The target is a UPF0147 superfamily protein from Archaea.

Target sequence: MADNKDLEEKIKQINGQMDMLINDTSVPKNVRGAISEAKEKLNSDGEYTIRVSSAIYNLDSVSNDINLPPQARTMIWGVLSLLESIKEGY

Starting minibinder sequence: MSKEEEREDRRRFRRKMKMIRKHVKRAVRTVEKMPGMSLEEKLAIAPLVERRLARARREARRLKIPELRKEALKEYRKQKKKAIKALKRLFAQ

Structure prediction before any mutation:
């Protein structure tokens, strides 16, 4: 089981990476919007597993967009990998 | 094992099978149906697939009913083989 302090630090790291993408004007507007929605879900009220799953769902749907620029897709997959690390069980 | 524990383990099994299939299918679908994927993209998708497979393996091993655990591990190995085949095809492009 994850330590609550450890979880908070991971979420803070992920929020920081999401913020970098949201504020990067070289990232397409639709991608920035999707990341902003994922951040809202991650930081919403509720149990962390539900919040993380909601964020993953949002980002997964955007990552499958065939028209995404390669750099944006790579960035989203990076965030997804971090979110998946929070959901890793023992 | 009580009946309630067995029912819960069977529900967990069904959820994990769906998760295993969903995560691998998404990675494979991206690999097989996305033309022009850059080397950077190819290298980024592999760690994500690995994390999803590792989680699926751990969750399969946590099943208490031996028959279900064996079936889940069999499904995991099947999905892993598909994922590796897709990644090899991707890097051959």

Every structure and every effect on binding described here comes from computation, not from experiment.

Problem 1. What happens on changing proline 47 to lysine, in the binder's second helix?

Solution. The modelled interface improves greatly, and this variant becomes the parent sequence. The starting design has no reliable placement on the target, whereas the variant settles into one. Lys47 only grazes target Ser81, so the gain probably comes from removing proline, which lacks the backbone amide hydrogen that a regular helix needs.

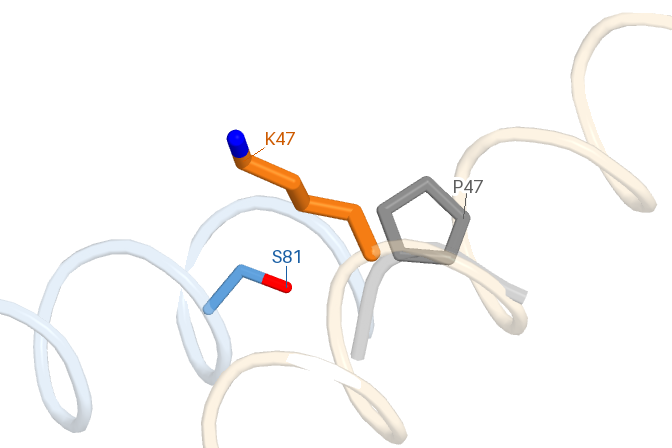
Proline 47 to lysine near target Ser81, with the old side chain in gray, the new one in orange and the target's residues in blue. These views use one predicted model apiece and draw its polar contacts as dashes; a bond that most other predictions lack is treated as absent in the text.

Problem 2. How does the binder fare with leucine 48 to valine and arginine 51 to asparagine, both in the second helix?

Solution. It is expected to be a much weaker binder. In the parent, Leu48 rests against target Trp77 and Leu80, and its backbone hydrogen-bonds to target Ser81. Binder Arg51 lies against target Glu84 and Ser85 and forms a salt bridge with Glu88. The variant cannot be placed reliably. Both new residues are poorer helix formers, but their effects are not separated here.

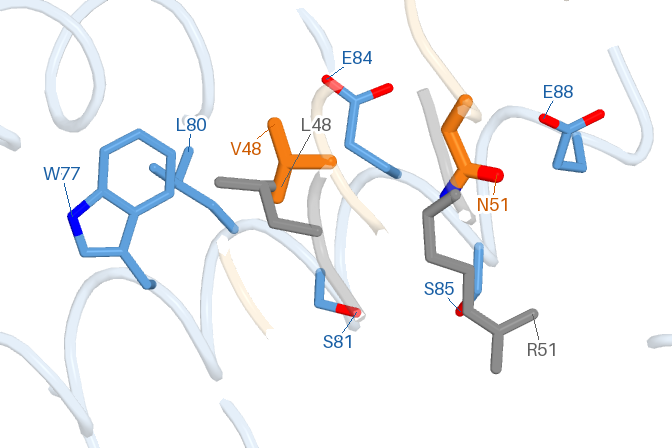
Leucine 48 to valine and arginine 51 to asparagine, with target Trp77, Leu80, Ser81, Glu84, Ser85 and Glu88.

Problem 3. What if the only change is arginine 51 to serine?

Solution. The modelled interface holds about level, and the parent sequence stays. Ser51 touches target Ser81 and gives up arginine's contacts, including the bridge to target Glu88. Nearby, binder Arg58 moves its hydrogen bond from the backbone of target Lys87 to that of Glu84. The salt bridge at position 51 therefore seems dispensable.

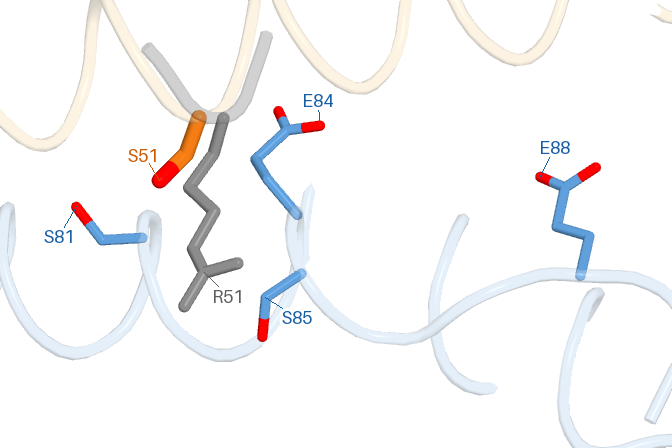
Arginine 51 to serine, with target Ser81, Glu84, Ser85 and Glu88.

Problem 4. What follows from pairing lysine 47 to glycine with arginine 51 to lysine?

Solution. The pair is expected to hurt and is not kept. Binder position 47 still just brushes target Ser81, while Lys51 retains only the contact with target Glu84. Serine also lost the salt bridge, at no evident cost, so the likelier cause is glycine, whose flexibility tends to destabilize helices.

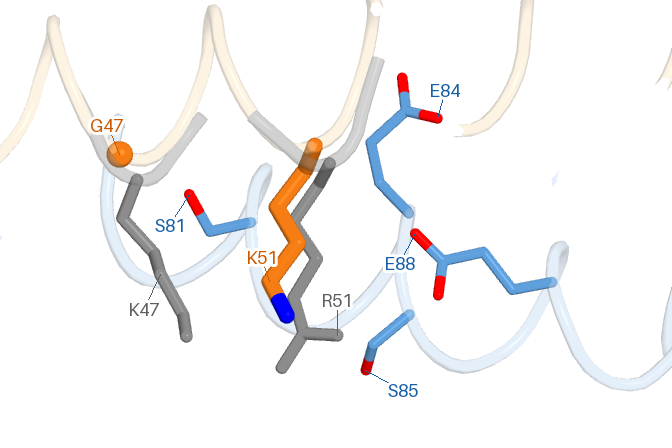
Lysine 47 to glycine and arginine 51 to lysine, with target Ser81, Glu84, Ser85 and Glu88.

Problem 5. What is the effect of arginine 51 to alanine with glutamate 59 to tyrosine, farther along the same helix?

Solution. The modelled interface improves, and both changes enter the parent sequence. Ala51 fits against target Ser81 and Glu84. Binder Glu59 had no consistent partner, but Tyr59 meets target Tyr90. Binder Thr30 also gains contact with target Asn64, and binder Arg58 hydrogen-bonds to the backbone of target Glu84. Alanine's preference for helices, the aromatic contact or less negative charge near the target's glutamates could each contribute.

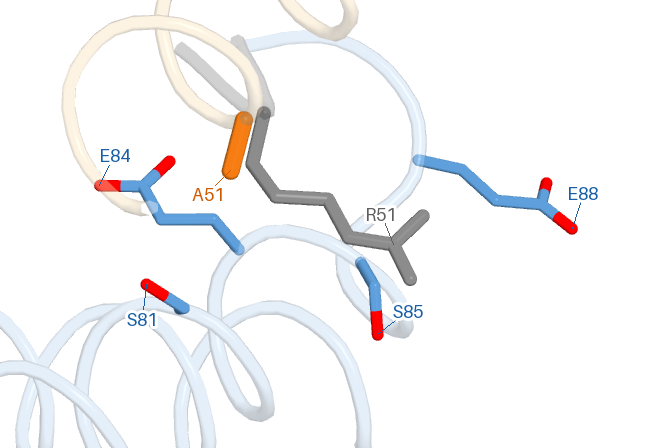
Arginine 51 to alanine, with target Ser81, Glu84, Ser85 and Glu88.

Problem 6. How does the binder respond to glutamate 41 to tyrosine, early in the second helix, plus alanine 51 to asparagine?

Solution. These changes are expected to hurt badly. Binder Glu41 had leaned on target Pro70 and paired with the positive charge of Arg73, a salt bridge that tyrosine cannot make. The variant has no dependable binding position. Asn51 also appeared in the second variant, however, so the blame cannot go to Tyr41 alone.

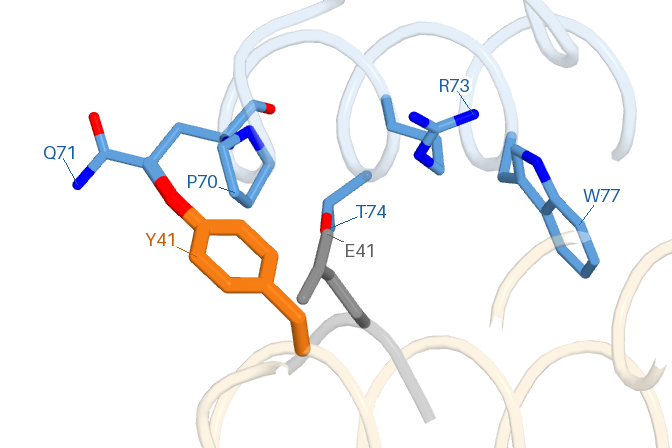
Glutamate 41 to tyrosine, with target Pro70, Gln71, Arg73, Thr74 and Trp77.

Problem 7. What about arginine 26 to serine, in the binder's first helix, together with leucine 48 to phenylalanine?

Solution. The modelled interface deteriorates sharply, and the binder's placement becomes uncertain. Serine cannot reproduce the salt bridge from Arg26 to target Asp60, and phenylalanine puts a broad, rigid ring where leucine fitted against target Trp77 and Leu80. Either could be responsible.

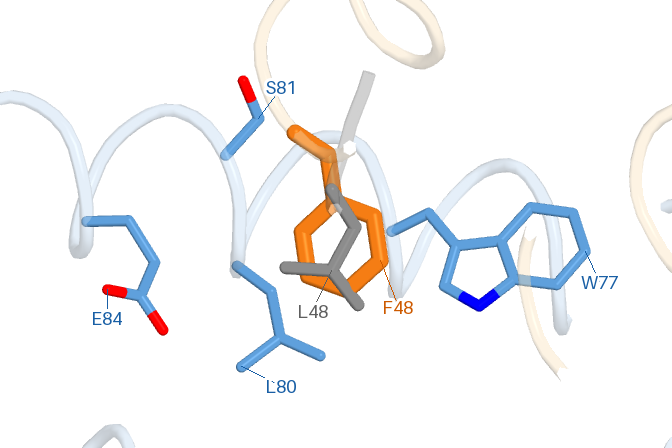
Leucine 48 to phenylalanine, with target Trp77, Leu80, Ser81 and Glu84.

Problem 8. What comes of methionine 34 to tryptophan, in the loop between those helices, with alanine 56 to tyrosine in the second helix?

Solution. A far weaker binder is expected. Met34 lay against target Arg73 and Trp77, whereas Trp34 meets target Asn64 and Arg73, and the binder shifts. Its Met37 loses target Trp77, its Thr30 loses target Asn64, and Tyr56 lacks even alanine's faint contact with target Tyr90. The added bulk may push the loop away from Trp77.

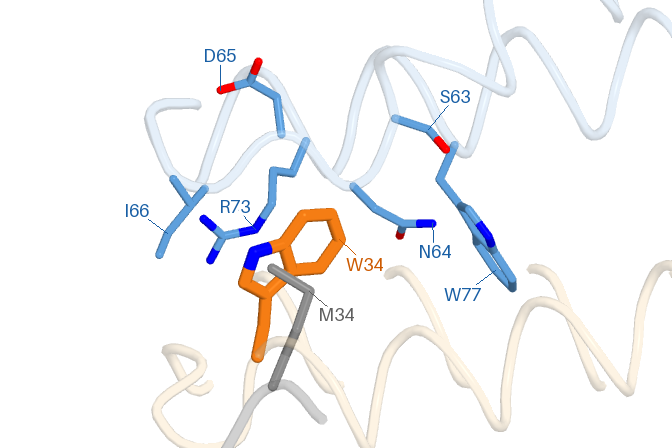
Methionine 34 to tryptophan, with target residues including Asn64, Arg73 and Trp77.

Problem 9. What does leucine 48 to phenylalanine do by itself?

Solution. It is expected to hurt severely. Leucine's fit against target Trp77 and Leu80 gives way to a complex that cannot be modelled with confidence. Both side chains are hydrophobic, so size or shape probably matters here. This change could account for the seventh variant's result, leaving the importance of binder Arg26 unresolved.

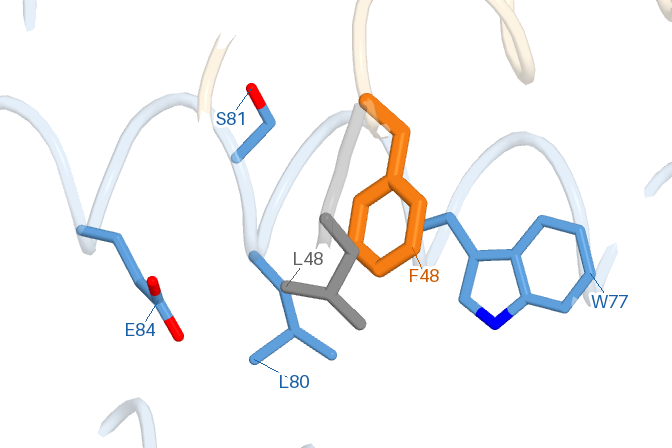
Leucine 48 to phenylalanine, beside target Trp77, Leu80, Ser81 and Glu84.

Problem 10. How do alanine 51 to serine and alanine 56 to serine affect the binder?

Solution. The modelled interface is essentially as good as before, and the parent keeps its alanines. Ser51 preserves the contacts with target Ser81 and Glu84, while Ser56 drops a marginal one with target Tyr90. Binder Arg62 gains target Glu88 as binder Thr30 loses target Asn64. Small polar side chains appear acceptable at both positions.

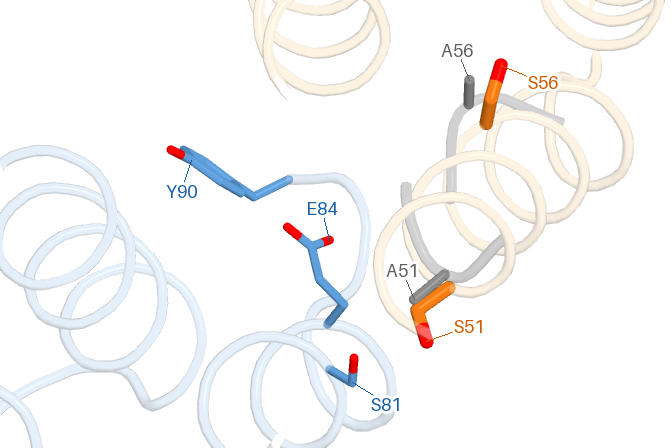
Alanine 51 to serine and alanine 56 to serine, with target Ser81, Glu84 and Tyr90.

Problem 11. What results from glutamate 40 to threonine and arginine 52 to asparagine, both in the second helix?

Solution. The variant is expected to be a much weaker binder, with no clear docking position. Binder Glu40 only skimmed target Thr74, but binder Arg52 bridged two target carboxylates, Asp60 and Glu84. Short, neutral asparagine cannot do that, making it the stronger suspect, although it is not tested alone.

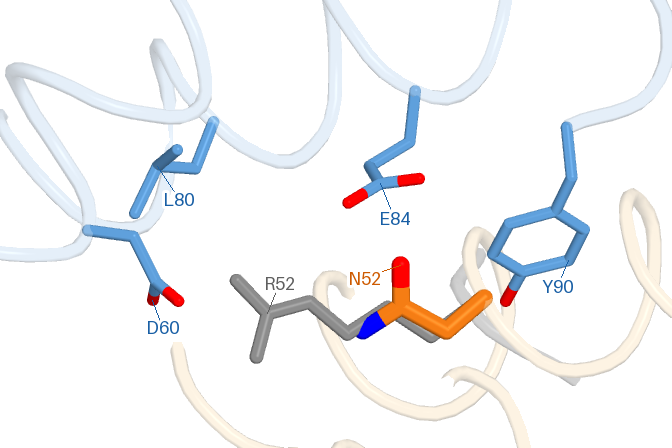
Arginine 52 to asparagine, overlaid on the parent's pose, with target Asp60, Leu80, Glu84 and Tyr90.

Problem 12. What happens with alanine 44 to leucine, one helical turn before binder Leu48?

Solution. The modelled interface deteriorates greatly. The methyl group of Ala44 sits against target Thr74 and Trp77, and with leucine no convincing arrangement emerges. The two helices probably approach too closely here to admit the larger side chain.

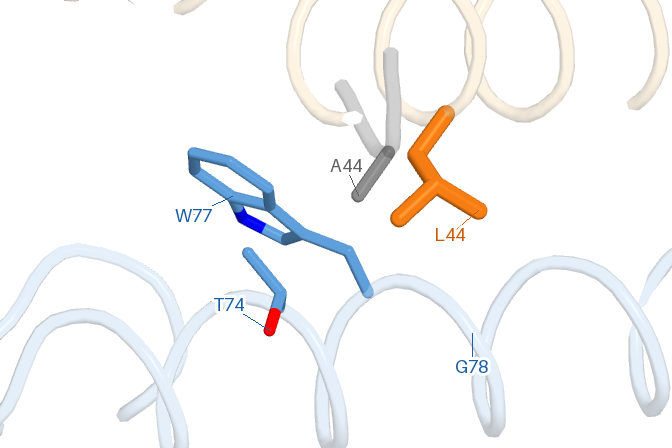
Alanine 44 to leucine, with target Thr74, Trp77 and Gly78.

Problem 13. How does a variant with leucine 48 to glutamate and arginine 52 to proline compare with the parent?

Solution. It is expected to be a far weaker binder, and its position on the target is unresolved. Glutamate brings a charge to the nonpolar patch of target Trp77 and Leu80. Proline removes the bridges to target Asp60 and Glu84 and may kink the helix. Any of these could explain the loss.

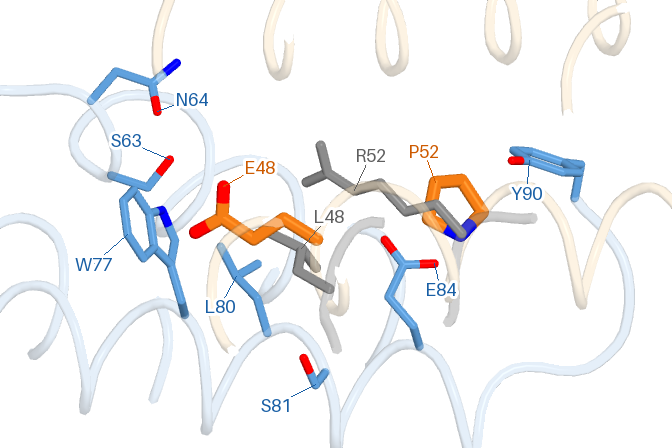
Leucine 48 to glutamate and arginine 52 to proline, overlaid on the parent's pose, with target residues including Trp77, Leu80 and Glu84.

Problem 14. What do arginine 55 to leucine and tyrosine 59 to tryptophan do, late in the second helix?

Solution. Together they are expected to hurt greatly, leaving no trustworthy placement. Binder Arg55 had formed a salt bridge with target Glu84, hydrogen-bonded to the backbone of Gly89, and rested against Lys87 and Tyr90. Leucine can supply neither polar interaction, though the larger ring at binder position 59 may also fit poorly beside target Tyr90.

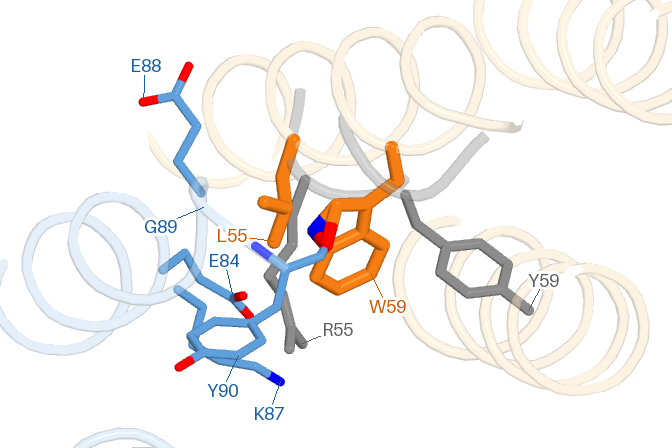
Arginine 55 to leucine and tyrosine 59 to tryptophan, with target Glu84, Lys87, Glu88, Gly89 and Tyr90.

Problem 15. What follows from isoleucine 45 to phenylalanine and tyrosine 59 to histidine, in the same helix?

Solution. The pair is expected to help, and both changes join the parent sequence. Like isoleucine, Phe45 contacts target Trp77, perhaps with a better fit between aromatic rings. His59 trades target Tyr90 for a light touch on Glu88. Binder Arg55 gains a salt bridge to that glutamate, while binder Thr30 loses its packing against target Asn64. Neither change can be credited separately.

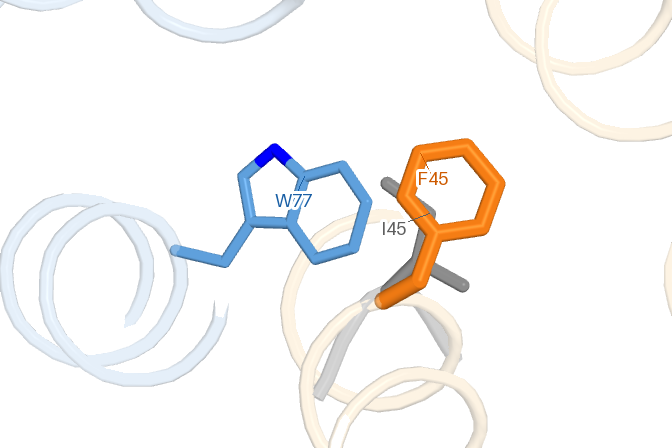
Isoleucine 45 to phenylalanine, with target Trp77.

Problem 16. How does the binder fare with glutamate 41 to alanine and leucine 48 to histidine?

Solution. The modelled interface deteriorates steeply, and no settled complex is predicted. Alanine forfeits the salt bridge to target Arg73, while histidine offers a polar ring to target Trp77 and Leu80. The result agrees with earlier variants at both positions without distinguishing between them.

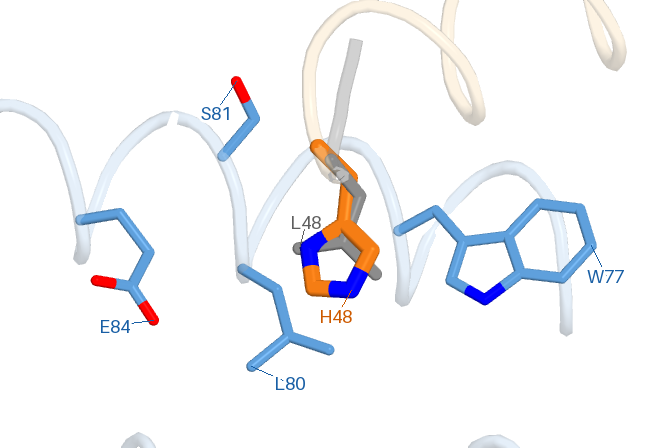
Leucine 48 to histidine, with target Trp77, Leu80, Ser81 and Glu84.

Problem 17. What is the effect of methionine 34 to tyrosine in the binder's loop?

Solution. This change is expected to hurt, so methionine stays. Tyr34 still lies against target Arg73, and binder Lys33 gains contact with target Ile66, but binder Thr30 loses its hydrogen bond to target Asn64. As with tryptophan, a rigid ring may disturb neighbouring contacts that flexible methionine allows.

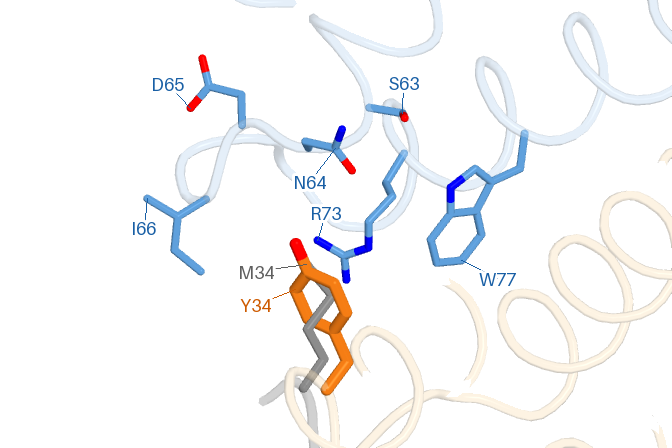
Methionine 34 to tyrosine, with target residues including Asn64, Ile66, Arg73 and Trp77.

Problem 18. What comes of glutamate 41 to phenylalanine combined with arginine 52 to tryptophan?

Solution. A much weaker binder is expected, with no reliable placement. Neutral rings cannot replace the salt bridges from binder Glu41 to target Arg73, or from binder Arg52 to target Asp60 and Glu84. Lost charge pairing and added bulk are both plausible causes.

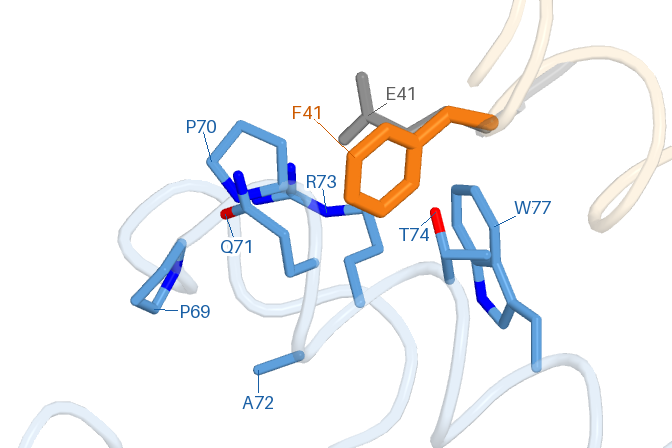
Glutamate 41 to phenylalanine, overlaid on the parent's pose, with target residues including Pro70, Arg73 and Trp77.

The best design overall is the fifteenth variant, which is expected to be a far stronger binder than the start. It carries proline 47 to lysine, arginine 51 to alanine, isoleucine 45 to phenylalanine and, by way of tyrosine, glutamate 59 to histidine.

Final sequence: MSKEEEREDRRRFRRKMKMIRKHVKRAVRTVEKMPGMSLEEKLAFAKLVEARLARARRHARRLKIPELRKEALKEYRKQKKKAIKALKRLFAQ

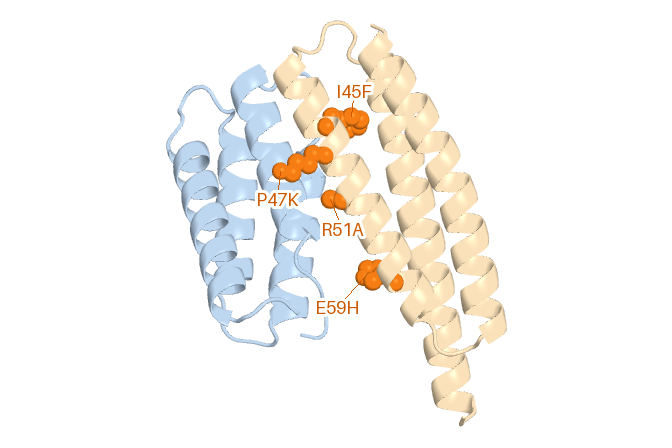
The whole final complex, with the target in pale blue, the binder in pale orange and the side chains that differ from the start as orange spheres.

The predictions favor an unbroken binder helix with a closely fitted nonpolar face around target Trp77. On the binder, that means a small alanine at 44, leucine at 48 and a hydrophobic residue such as phenylalanine at 45, supported by flexible Met34 and Met37 in the loop. Single changes give the clearest evidence for Ala44, Leu48 and Met34.

Around this core, the models favor complementary charges: binder Glu41 with target Arg73, binder Arg26 and Arg52 with target Asp60, binder Arg52 and Arg55 with target Glu84, and binder Arg55 with target Glu88. These residues change only alongside others, so their individual worth is less certain. Binder Thr30 and Arg58 add hydrogen bonds, while a small alanine or serine suffices at 51 and 56.

The predictions argue against proline, and probably glycine, within the binder's second helix, as well as extra bulk at 44, replacing Leu48, aromatic rings at 34, and removing the charges at 41, 52 and 55.